# Side-chain changes in a nanobody directed at an antibiotic biosynthesis monooxygenase

A surface made largely of small side chains, prolines and exposed backbone offers a binder little to enclose and few charges to pair with. This site on an antibiotic biosynthesis monooxygenase from Actinomycetes posed that problem across a helical region, a loop and an adjoining strand. All structures and outcomes described here were computed, and none was tested experimentally.

Target sequence: MTEVSTVAVIIAKPGSSAEVERALRDLVEASHAEPGCLHYSLHRGLPDPNLFFTVEKWGSQGDLDAHLGSSHVAAALTAAGTLLAAPPNIMPAEPLTVGDPDKGVF

Starting nanobody sequence: QVQLQESGGGLVEAGGSLRLSCLGSGLTGPALWNGWFRQAPGKEREFVASIVWKSGATNYADSVKGRFTISRDNAKNTVYLQMSSLKPEDTAVYYCAGLEVYYGSVWGQGTQVTVSS

Predicted complex (target, then binder):
């Protein structure tokens, strides 16, 4: 059983960032209810408040797959169609353990 | 450029069946997810069905469960939506979508499905 990390980058059109944030907050809440979700946090870019990203951890590839196939991800993709400056970029990854485990693993 | 093209739409009587196809082109890596959405005149686009590339896991909107089946043929780079027991309320433009690693979401141009009573 191998945990999977994911980073997703979402860039709102100018003027749409509040609506994008509300949609992303809803997505976060629904994602936290999934039993396979070990971490899911939402971040806003400091130099560009239209930039958002998530940092995610899933208990397994199967747990990430269940998330990707969920109705709340489908709803988020539907909502995103007119609000984003670019398509969302989603990057699943294998965690690489290095250094102090309190600082190098999340 | 990654593109998705739907086909297989048309006019069908209630109770009938159609199979929609979604052909991908320009793909350079594996998809994470594929899905079908639909939009009826005057309504918001709604989710219909999805399939996860790695596991093959599927999800369906409640309104189509038991009547629609999503599948994927990776060798042909094609996603299918088999629709059966069609109802007039299934009338809509059907869009396929893909979620690609590093490339983001991709949408097709849509195919019309009309179910007559």
């Amino acid at each position: 059983m191998t945990e999977v990390s994911t980073v997703a980058v979402i860039i709102a059109k100018p003027g749409s960032s509040a609506e994008v944030e509300r949609a992303l907050r809803d997505l976060v809440e629904a994602s936290h209810a999934e039993p396979g979700c070990l971490h899911y946090s939402l971040h806003r870019g400091l130099p560009d408040p239209n930039l958002f990203f998530t940092v995610e951890k899933w208990g397994s590839q199967g747990d990430l797959d269940a998330h990707l196939g969920s109705s709340h991800v489908a709803a988020a993709l539907t909502a995103a169609g007119t609000l984003l400056a670019a398509p969302p970029n989603i990057m699943p990854a294998e965690p690489l353990t290095v250094g102090d485990p309190d600082k190098g693993v999340f | 450029q990654v593109q998705l093209q739907e086909s297989g739409g048309g006019l069908v009587e209630a109770g009938g069946s159609l199979r929609l196809s979604c052909l991908g082109s320009g793909l350079t890596g594996p998809a994470l997810w594929n899905g079908w959405f639909r939009q009826a005149p005057g309504k918001e686009r709604e989710f219909v069905a999805s399939i996860v590339w790695k596991s093959g896991a599927t999800n369906y909107a409640d309104s189509v469960k038991g009547r629609f089946t999503i599948s994927r043929d990776n060798a042909k780079n094609t996603v299918y939506l088999q629709m059966s027991s069609l109802k007039p309320e299934d009338t809509a433009v059907y869009y396929c979508a893909g979620l690609e690693v590093y490339y983001g979401s991709v949408w097709g141009q849509g195919t019309q499905v009309t179910v007559s009573s």

Numbering is sequential along each chain and follows no antibody scheme. Residues belong to the nanobody unless identified as the target's. The starting design, which could not be placed reliably on the target, served as the first lead.

## Step 1: N34V/L99M/Y103E

N34V/L99M/Y103E was predicted to be neutral. The changes made CDR1 position 34 nonpolar and put a flexible methionine and an acid into CDR3. The binding mode remained undefined, leaving no contacts to interpret, and the starting design was kept.

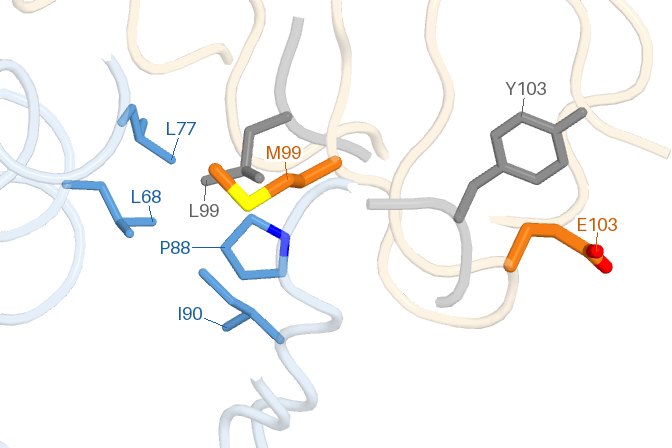
L99M and Y103E near target L68, L77, P88 and I90, with old side chains in gray, new ones in orange and target residues in blue. In every panel, a dashed line is a polar contact in that particular model; a bond that most other predictions lack is treated as absent in the text.

## Step 2: K54R/S105G

K54R/S105G increased predicted affinity and became the current lead. A defined complex emerged, with R54 in CDR2 resting against target Q61 and D65, and G105 in CDR3 grazing target P87 and P88. Arginine plausibly suited the polar, acidic patch, and glycine may have eased the approach to the prolines, but their contributions were not separated.

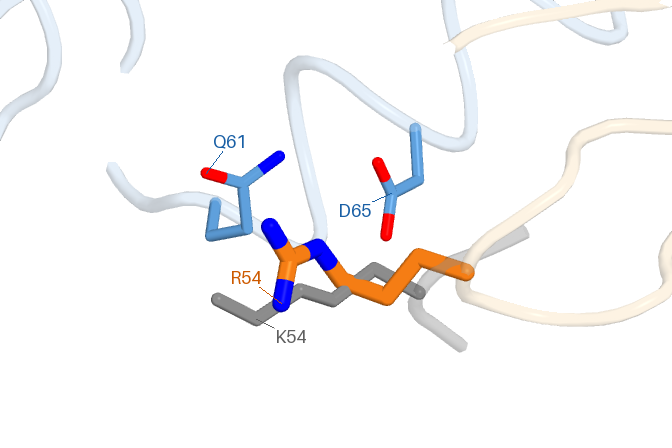
K54R beside target Q61 and D65.

## Step 3: N59L

N59L was predicted to be strongly beneficial and was carried forward. This CDR2 asparagine had only brushed target G69, S70, S71 and A74, whereas leucine settled against target S71. Elsewhere, L99 gained packing with target P87, and W107 with target A86. The gain may have come from replacing an amide that lacked a hydrogen-bond partner on the target with a more easily buried group.

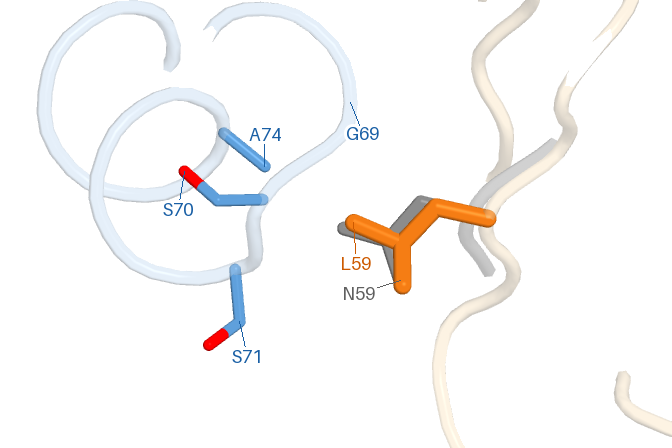
N59L with target G69, S70, S71 and A74.

## Step 4: R54E

Predicted affinity decreased sharply with R54E, and arginine was retained. In the current lead, R54 lay against target Q61 and formed a salt bridge with target D65. Glutamate kept only packing with that aspartate, probably turning attraction into repulsion. The backbone hydrogen bond between Y102 and target I90 also disappeared.

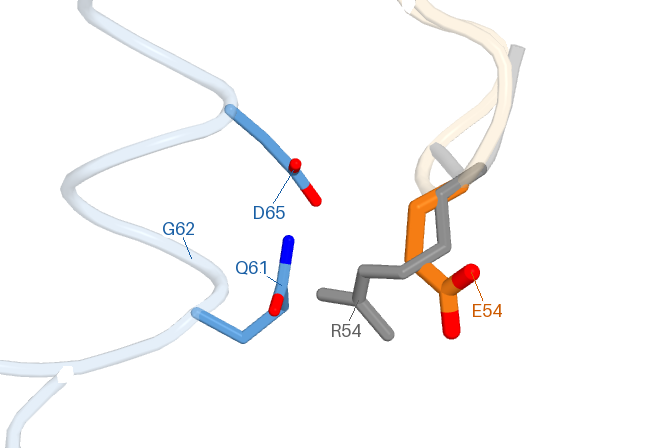
R54E with target Q61, G62 and D65.

## Step 5: G98S

G98S, in CDR3, was predicted to be neutral and was not adopted. Serine, like glycine, scarcely reached target P87. L32 gained contact with target P92, while Y102 lost its backbone hydrogen bonds to target N89 and I90, so losing those bonds did not always bring a net penalty.

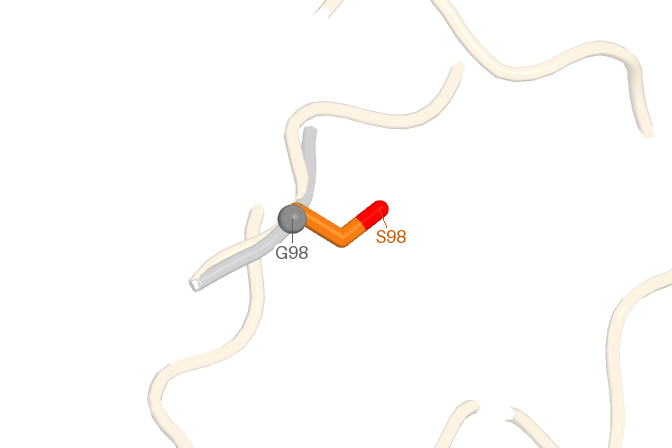
G98S, with no target residue near enough to be drawn.

## Step 6: G105W

G105W was predicted to be strongly deleterious and was discarded. Where glycine had skimmed target A86, P87 and P88, tryptophan pressed against target L77, P87 and P88 and made a backbone hydrogen bond to the last. However, packing of L32 with target I90 and of L99 with target P87 was lost, as was the Y102 bond to target I90. The indole apparently made its contacts at its neighbours' expense.

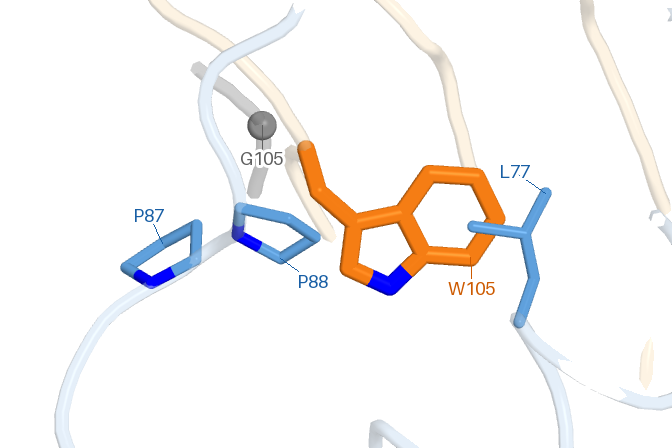
G105W beside target L77, P87 and P88.

## Step 7: V52D/G98Y/G104L

A large decrease in predicted affinity followed V52D/G98Y/G104L, leaving the current lead in place. V52 had rested on target D65 and L68, G98 had lain near target P87, and the G104 backbone had bonded to target N89. The variant had no reliable binding mode. An acid beside target D65, or bulk replacing either glycine, could have been responsible.

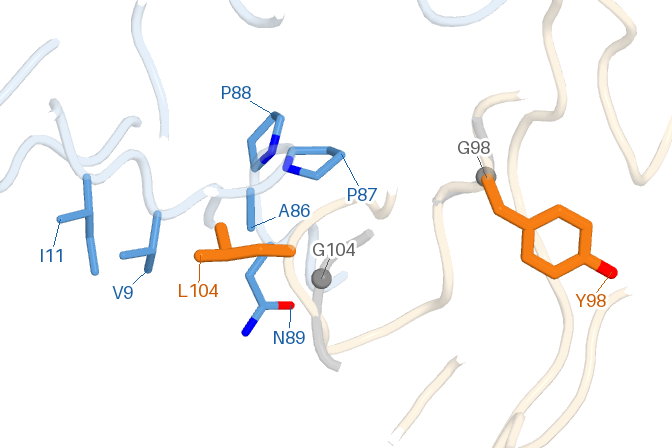
G104L and G98Y laid onto the earlier design's pose, with target V9, I11 and A86 to N89.

## Step 8: G29E/V106I

G29E/V106I was predicted to be deleterious and was dropped. Position 29 in CDR1 made no persistent target contact in either form, and isoleucine lost the marginal contact of V106 with target P87. Elsewhere, S55 left target D65 and L99 moved from target P87 to I90, although G105 gained a backbone bond to target P88. These rearrangements did not reveal which change was at fault.

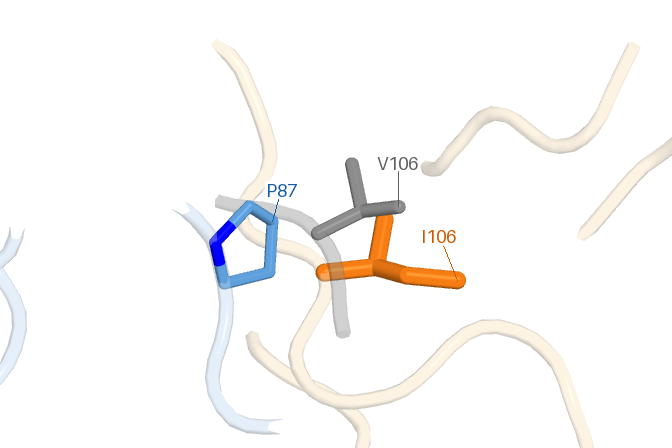
V106I near target P87.

## Step 9: V52L

V52L decreased predicted affinity substantially, so valine stayed. Valine had fitted against target D65 and L68, but leucine met target L77 in a shifted complex. L32 lost its packing with target I90, and framework residues F37 and R45 lost theirs with target T78 and G81, respectively. The original arrangement seemingly had no room for a longer, differently branched side chain.

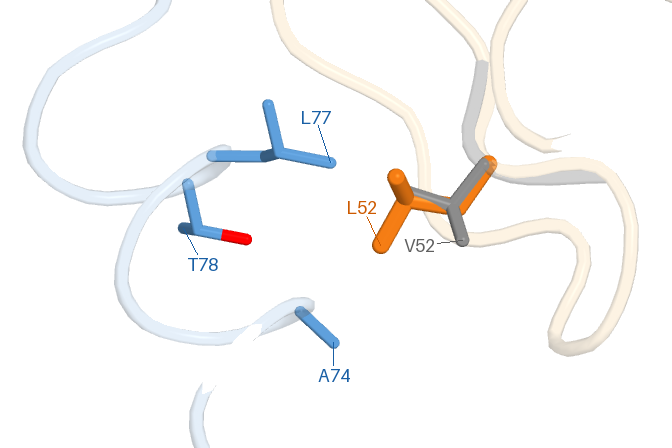
V52L with target A74, L77 and T78, the old binder laid onto the new pose.

## Step 10: R54T/S55K/V101T

R54T/S55K/V101T was predicted to be strongly deleterious and was not kept. T54 made a hydrogen bond to target D65 in place of the salt bridge, and K55 hardly reached that aspartate, against which serine had packed. Position 101 stayed peripheral, while Y102 lost its bond to target I90. A neighbouring lysine apparently could not substitute for R54, although no change was isolated.

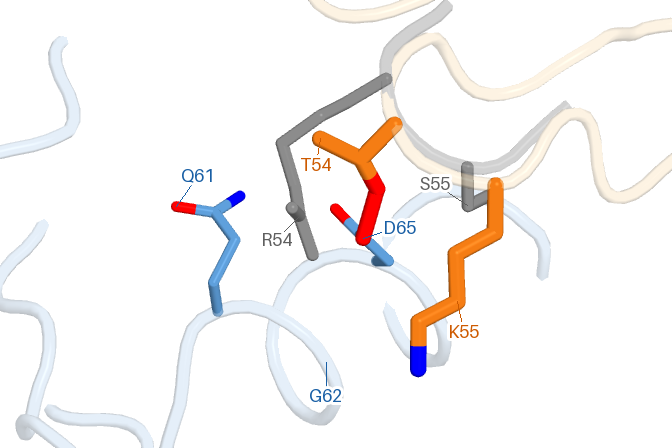
R54T and S55K with target Q61, G62 and D65.

## Step 11: V101S/Y103E

Predicted affinity increased with V101S/Y103E, which became the current lead. Before and after, position 101 only brushed target I90 and P92, and position 103 target N89. G105 gained a backbone hydrogen bond with target P88, while L99 and W107 lost some packing. Polar side chains may have suited these lightly engaged CDR3 positions, but the contacts did not clearly explain the gain.

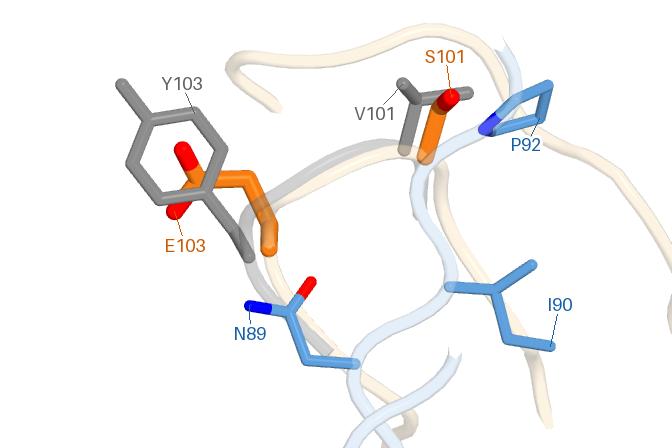
V101S and Y103E beside target N89, I90 and P92.

## Step 12: V106I

On its own, V106I was predicted to be neutral, and valine was retained. Both side chains made only glancing contact with target P87. This suggested that G29E, or the combination, caused the decrease in step 8, though the lead had since changed.

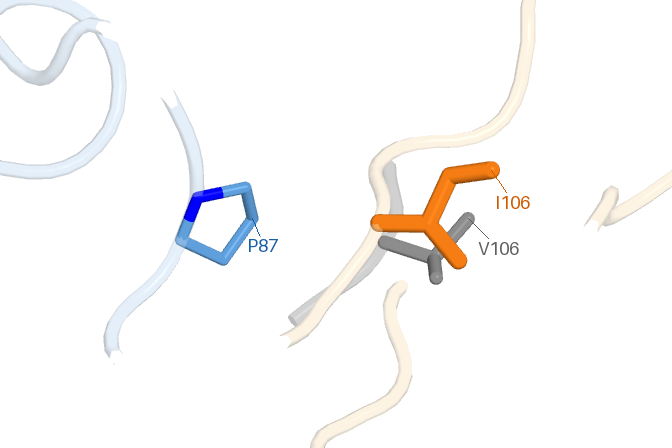
V106I beside target P87.

## Step 13: A57R/L59N/Y102R

A57R/L59N/Y102R decreased predicted affinity markedly and was rejected. R57 newly reached target A66, and N59 exchanged leucine's packing with target S71 for contact with target A74 and hydrogen bonds to the backbone of target G69 and S70. Y102 had covered target M91 and P92 and bonded to the backbone of target I90 and P92, whereas arginine held no stable contact. Losing this anchor, together with reversing step 3, probably outweighed the new interactions.

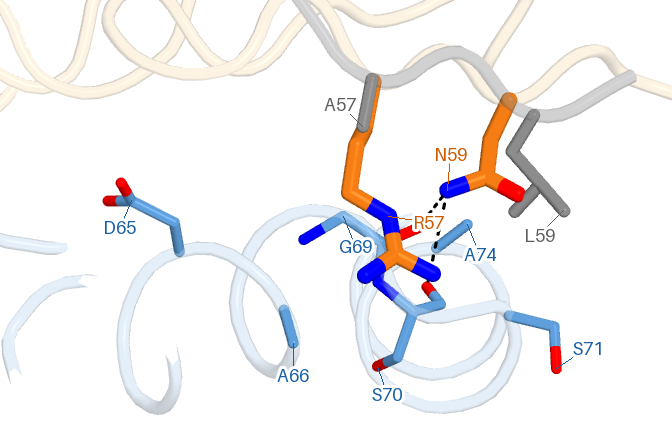
L59N and A57R with target D65, A66, G69, S70, S71 and A74.

## Step 14: Y102I/V106T

Y102I/V106T was predicted to be strongly deleterious, and the current lead stood. Isoleucine merely grazed target N89, preserving none of the tyrosine's packing or hydrogen bonds along the strand. T106, like valine, stayed at the fringe of target P87. Y102I was therefore the likelier cause, since a branched aliphatic group offers neither a flat ring for proline nor a hydroxyl.

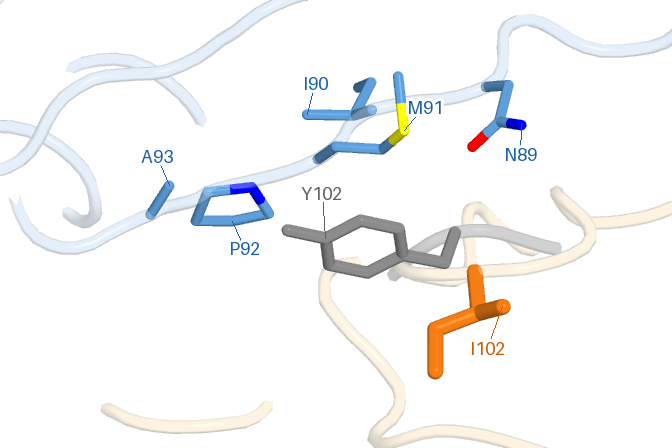
Y102I along target N89 to A93.

## Step 15: S55Q/E100S/G105D

With S55Q/E100S/G105D, predicted affinity decreased steeply, and none of the changes was kept. S55 had packed against target D65, E100 had brushed target I90, and G105 had bonded to the backbone of target P88. The variant could not be positioned with confidence. Aspartate beside the target's prolines was a plausible liability, but the other changes could have contributed.

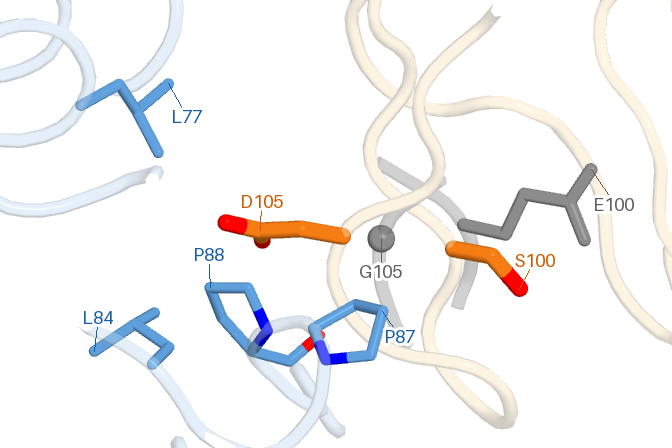
G105D and E100S laid onto the earlier design's pose, with target L77, L84, P87 and P88.

## Step 16: W33Y/L59S

W33Y/L59S was predicted to be deleterious and was set aside. W33 in CDR1 had spanned target L68 and L77 and hydrogen-bonded to the backbone of the former. Tyrosine lacked that bond and lay against target L68 and I90, while S59 lost the packing with target S71. The nanobody shifted, gaining a salt bridge from E44 to target K13 but pulling F37 off target L77 and T78. Both replacements reduced nonpolar surface, which may have loosened the fit.

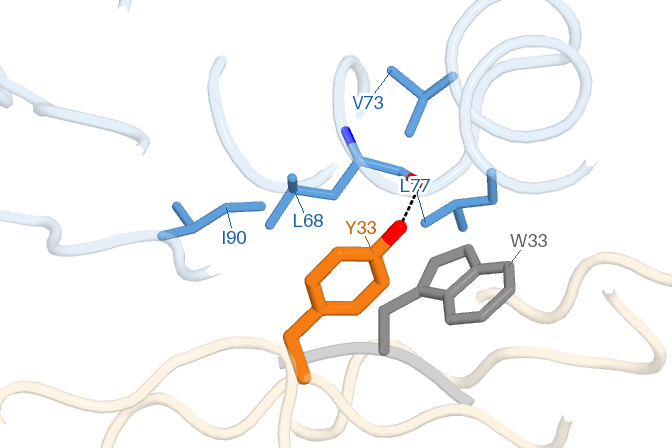
W33Y with target L68, V73, L77 and I90.

## Step 17: A31F/A57R/E100G

A31F/A57R/E100G was predicted to be beneficial and became the current lead. R57 reached target A66, which alanine had not, while position 31 remained without lasting target contact. G100 lightly touched target N89 as well as I90. W107 gained packing with target A80 and P87, and R54 lost packing with target D65 but kept the salt bridge. Arginine's reach or glycine's backbone freedom may have helped, though no single change could be credited.

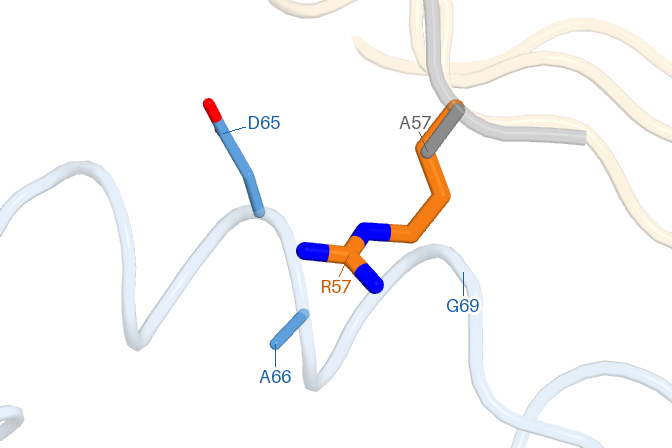
A57R with target D65, A66 and G69.

## Step 18: L99M/G100F/G105K

L99M/G100F/G105K greatly decreased predicted affinity and was not adopted. L99 had rested against target L77, with the two glycines skirting the target segment from P87 to I90. No dependable complex was obtained for the variant. Large side chains replacing the glycines may have crowded this segment or altered the shape of CDR3.

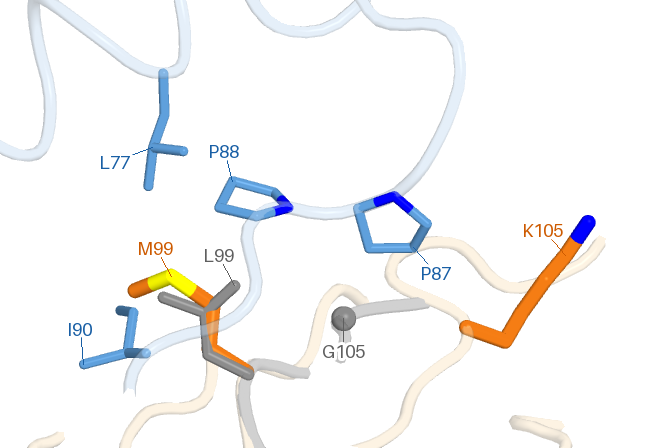
L99M and G105K with target L77, P87, P88 and I90.

## The combined changes and what the target favored

The best design was the lead from step 17, carrying A31F/K54R/A57R/N59L/E100G/V101S/Y103E/S105G. Its predicted affinity was far above that of the starting nanobody, and its interface was modelled with confidence.

Final nanobody sequence: QVQLQESGGGLVEAGGSLRLSCLGSGLTGPFLWNGWFRQAPGKEREFVASIVWRSGRTLYADSVKGRFTISRDNAKNTVYLQMSSLKPEDTAVYYCAGLGSYEGGVWGQGTQVTVSS

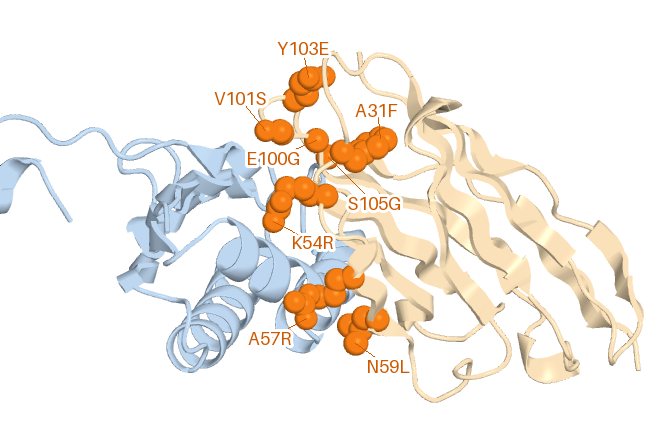
The whole final complex, with the target in pale blue, the binder in pale orange and side chains that differ from the start as orange spheres.

Along the helical region, the predictions favored arginine at 54 to pair with target D65, a compact valine at 52 against target D65 and L68, and a nonpolar leucine at 59 against target S71. Single changes supported each of these choices. S55 and R57 extended the patch over target D65 and A66. W33, L99 and framework residues F37, F47 and W107 supplied aromatic and aliphatic cover for the target surface from L68 to G81, although the framework positions were never varied.

Along the strand, the favored arrangement had tyrosine at 102, its backbone paired with target I90 and its side chain against target M91 and P92. L32 packed alongside, and the G104 backbone bonded to target N89. Small residues at 98, 100, 104 and 105 and polar ones at 101 and 103 accompanied the best prediction, though much of that evidence came from combined changes.

The predictions disfavored an acid facing target D65, leucine at 52 and tryptophan at 105. Combinations that removed W33, L59 or Y102, or put bulky or charged groups in place of CDR3 glycines, also fared poorly. Overall, they favored preserving the fit to both the helical region and the strand over adding local contacts that disturbed it.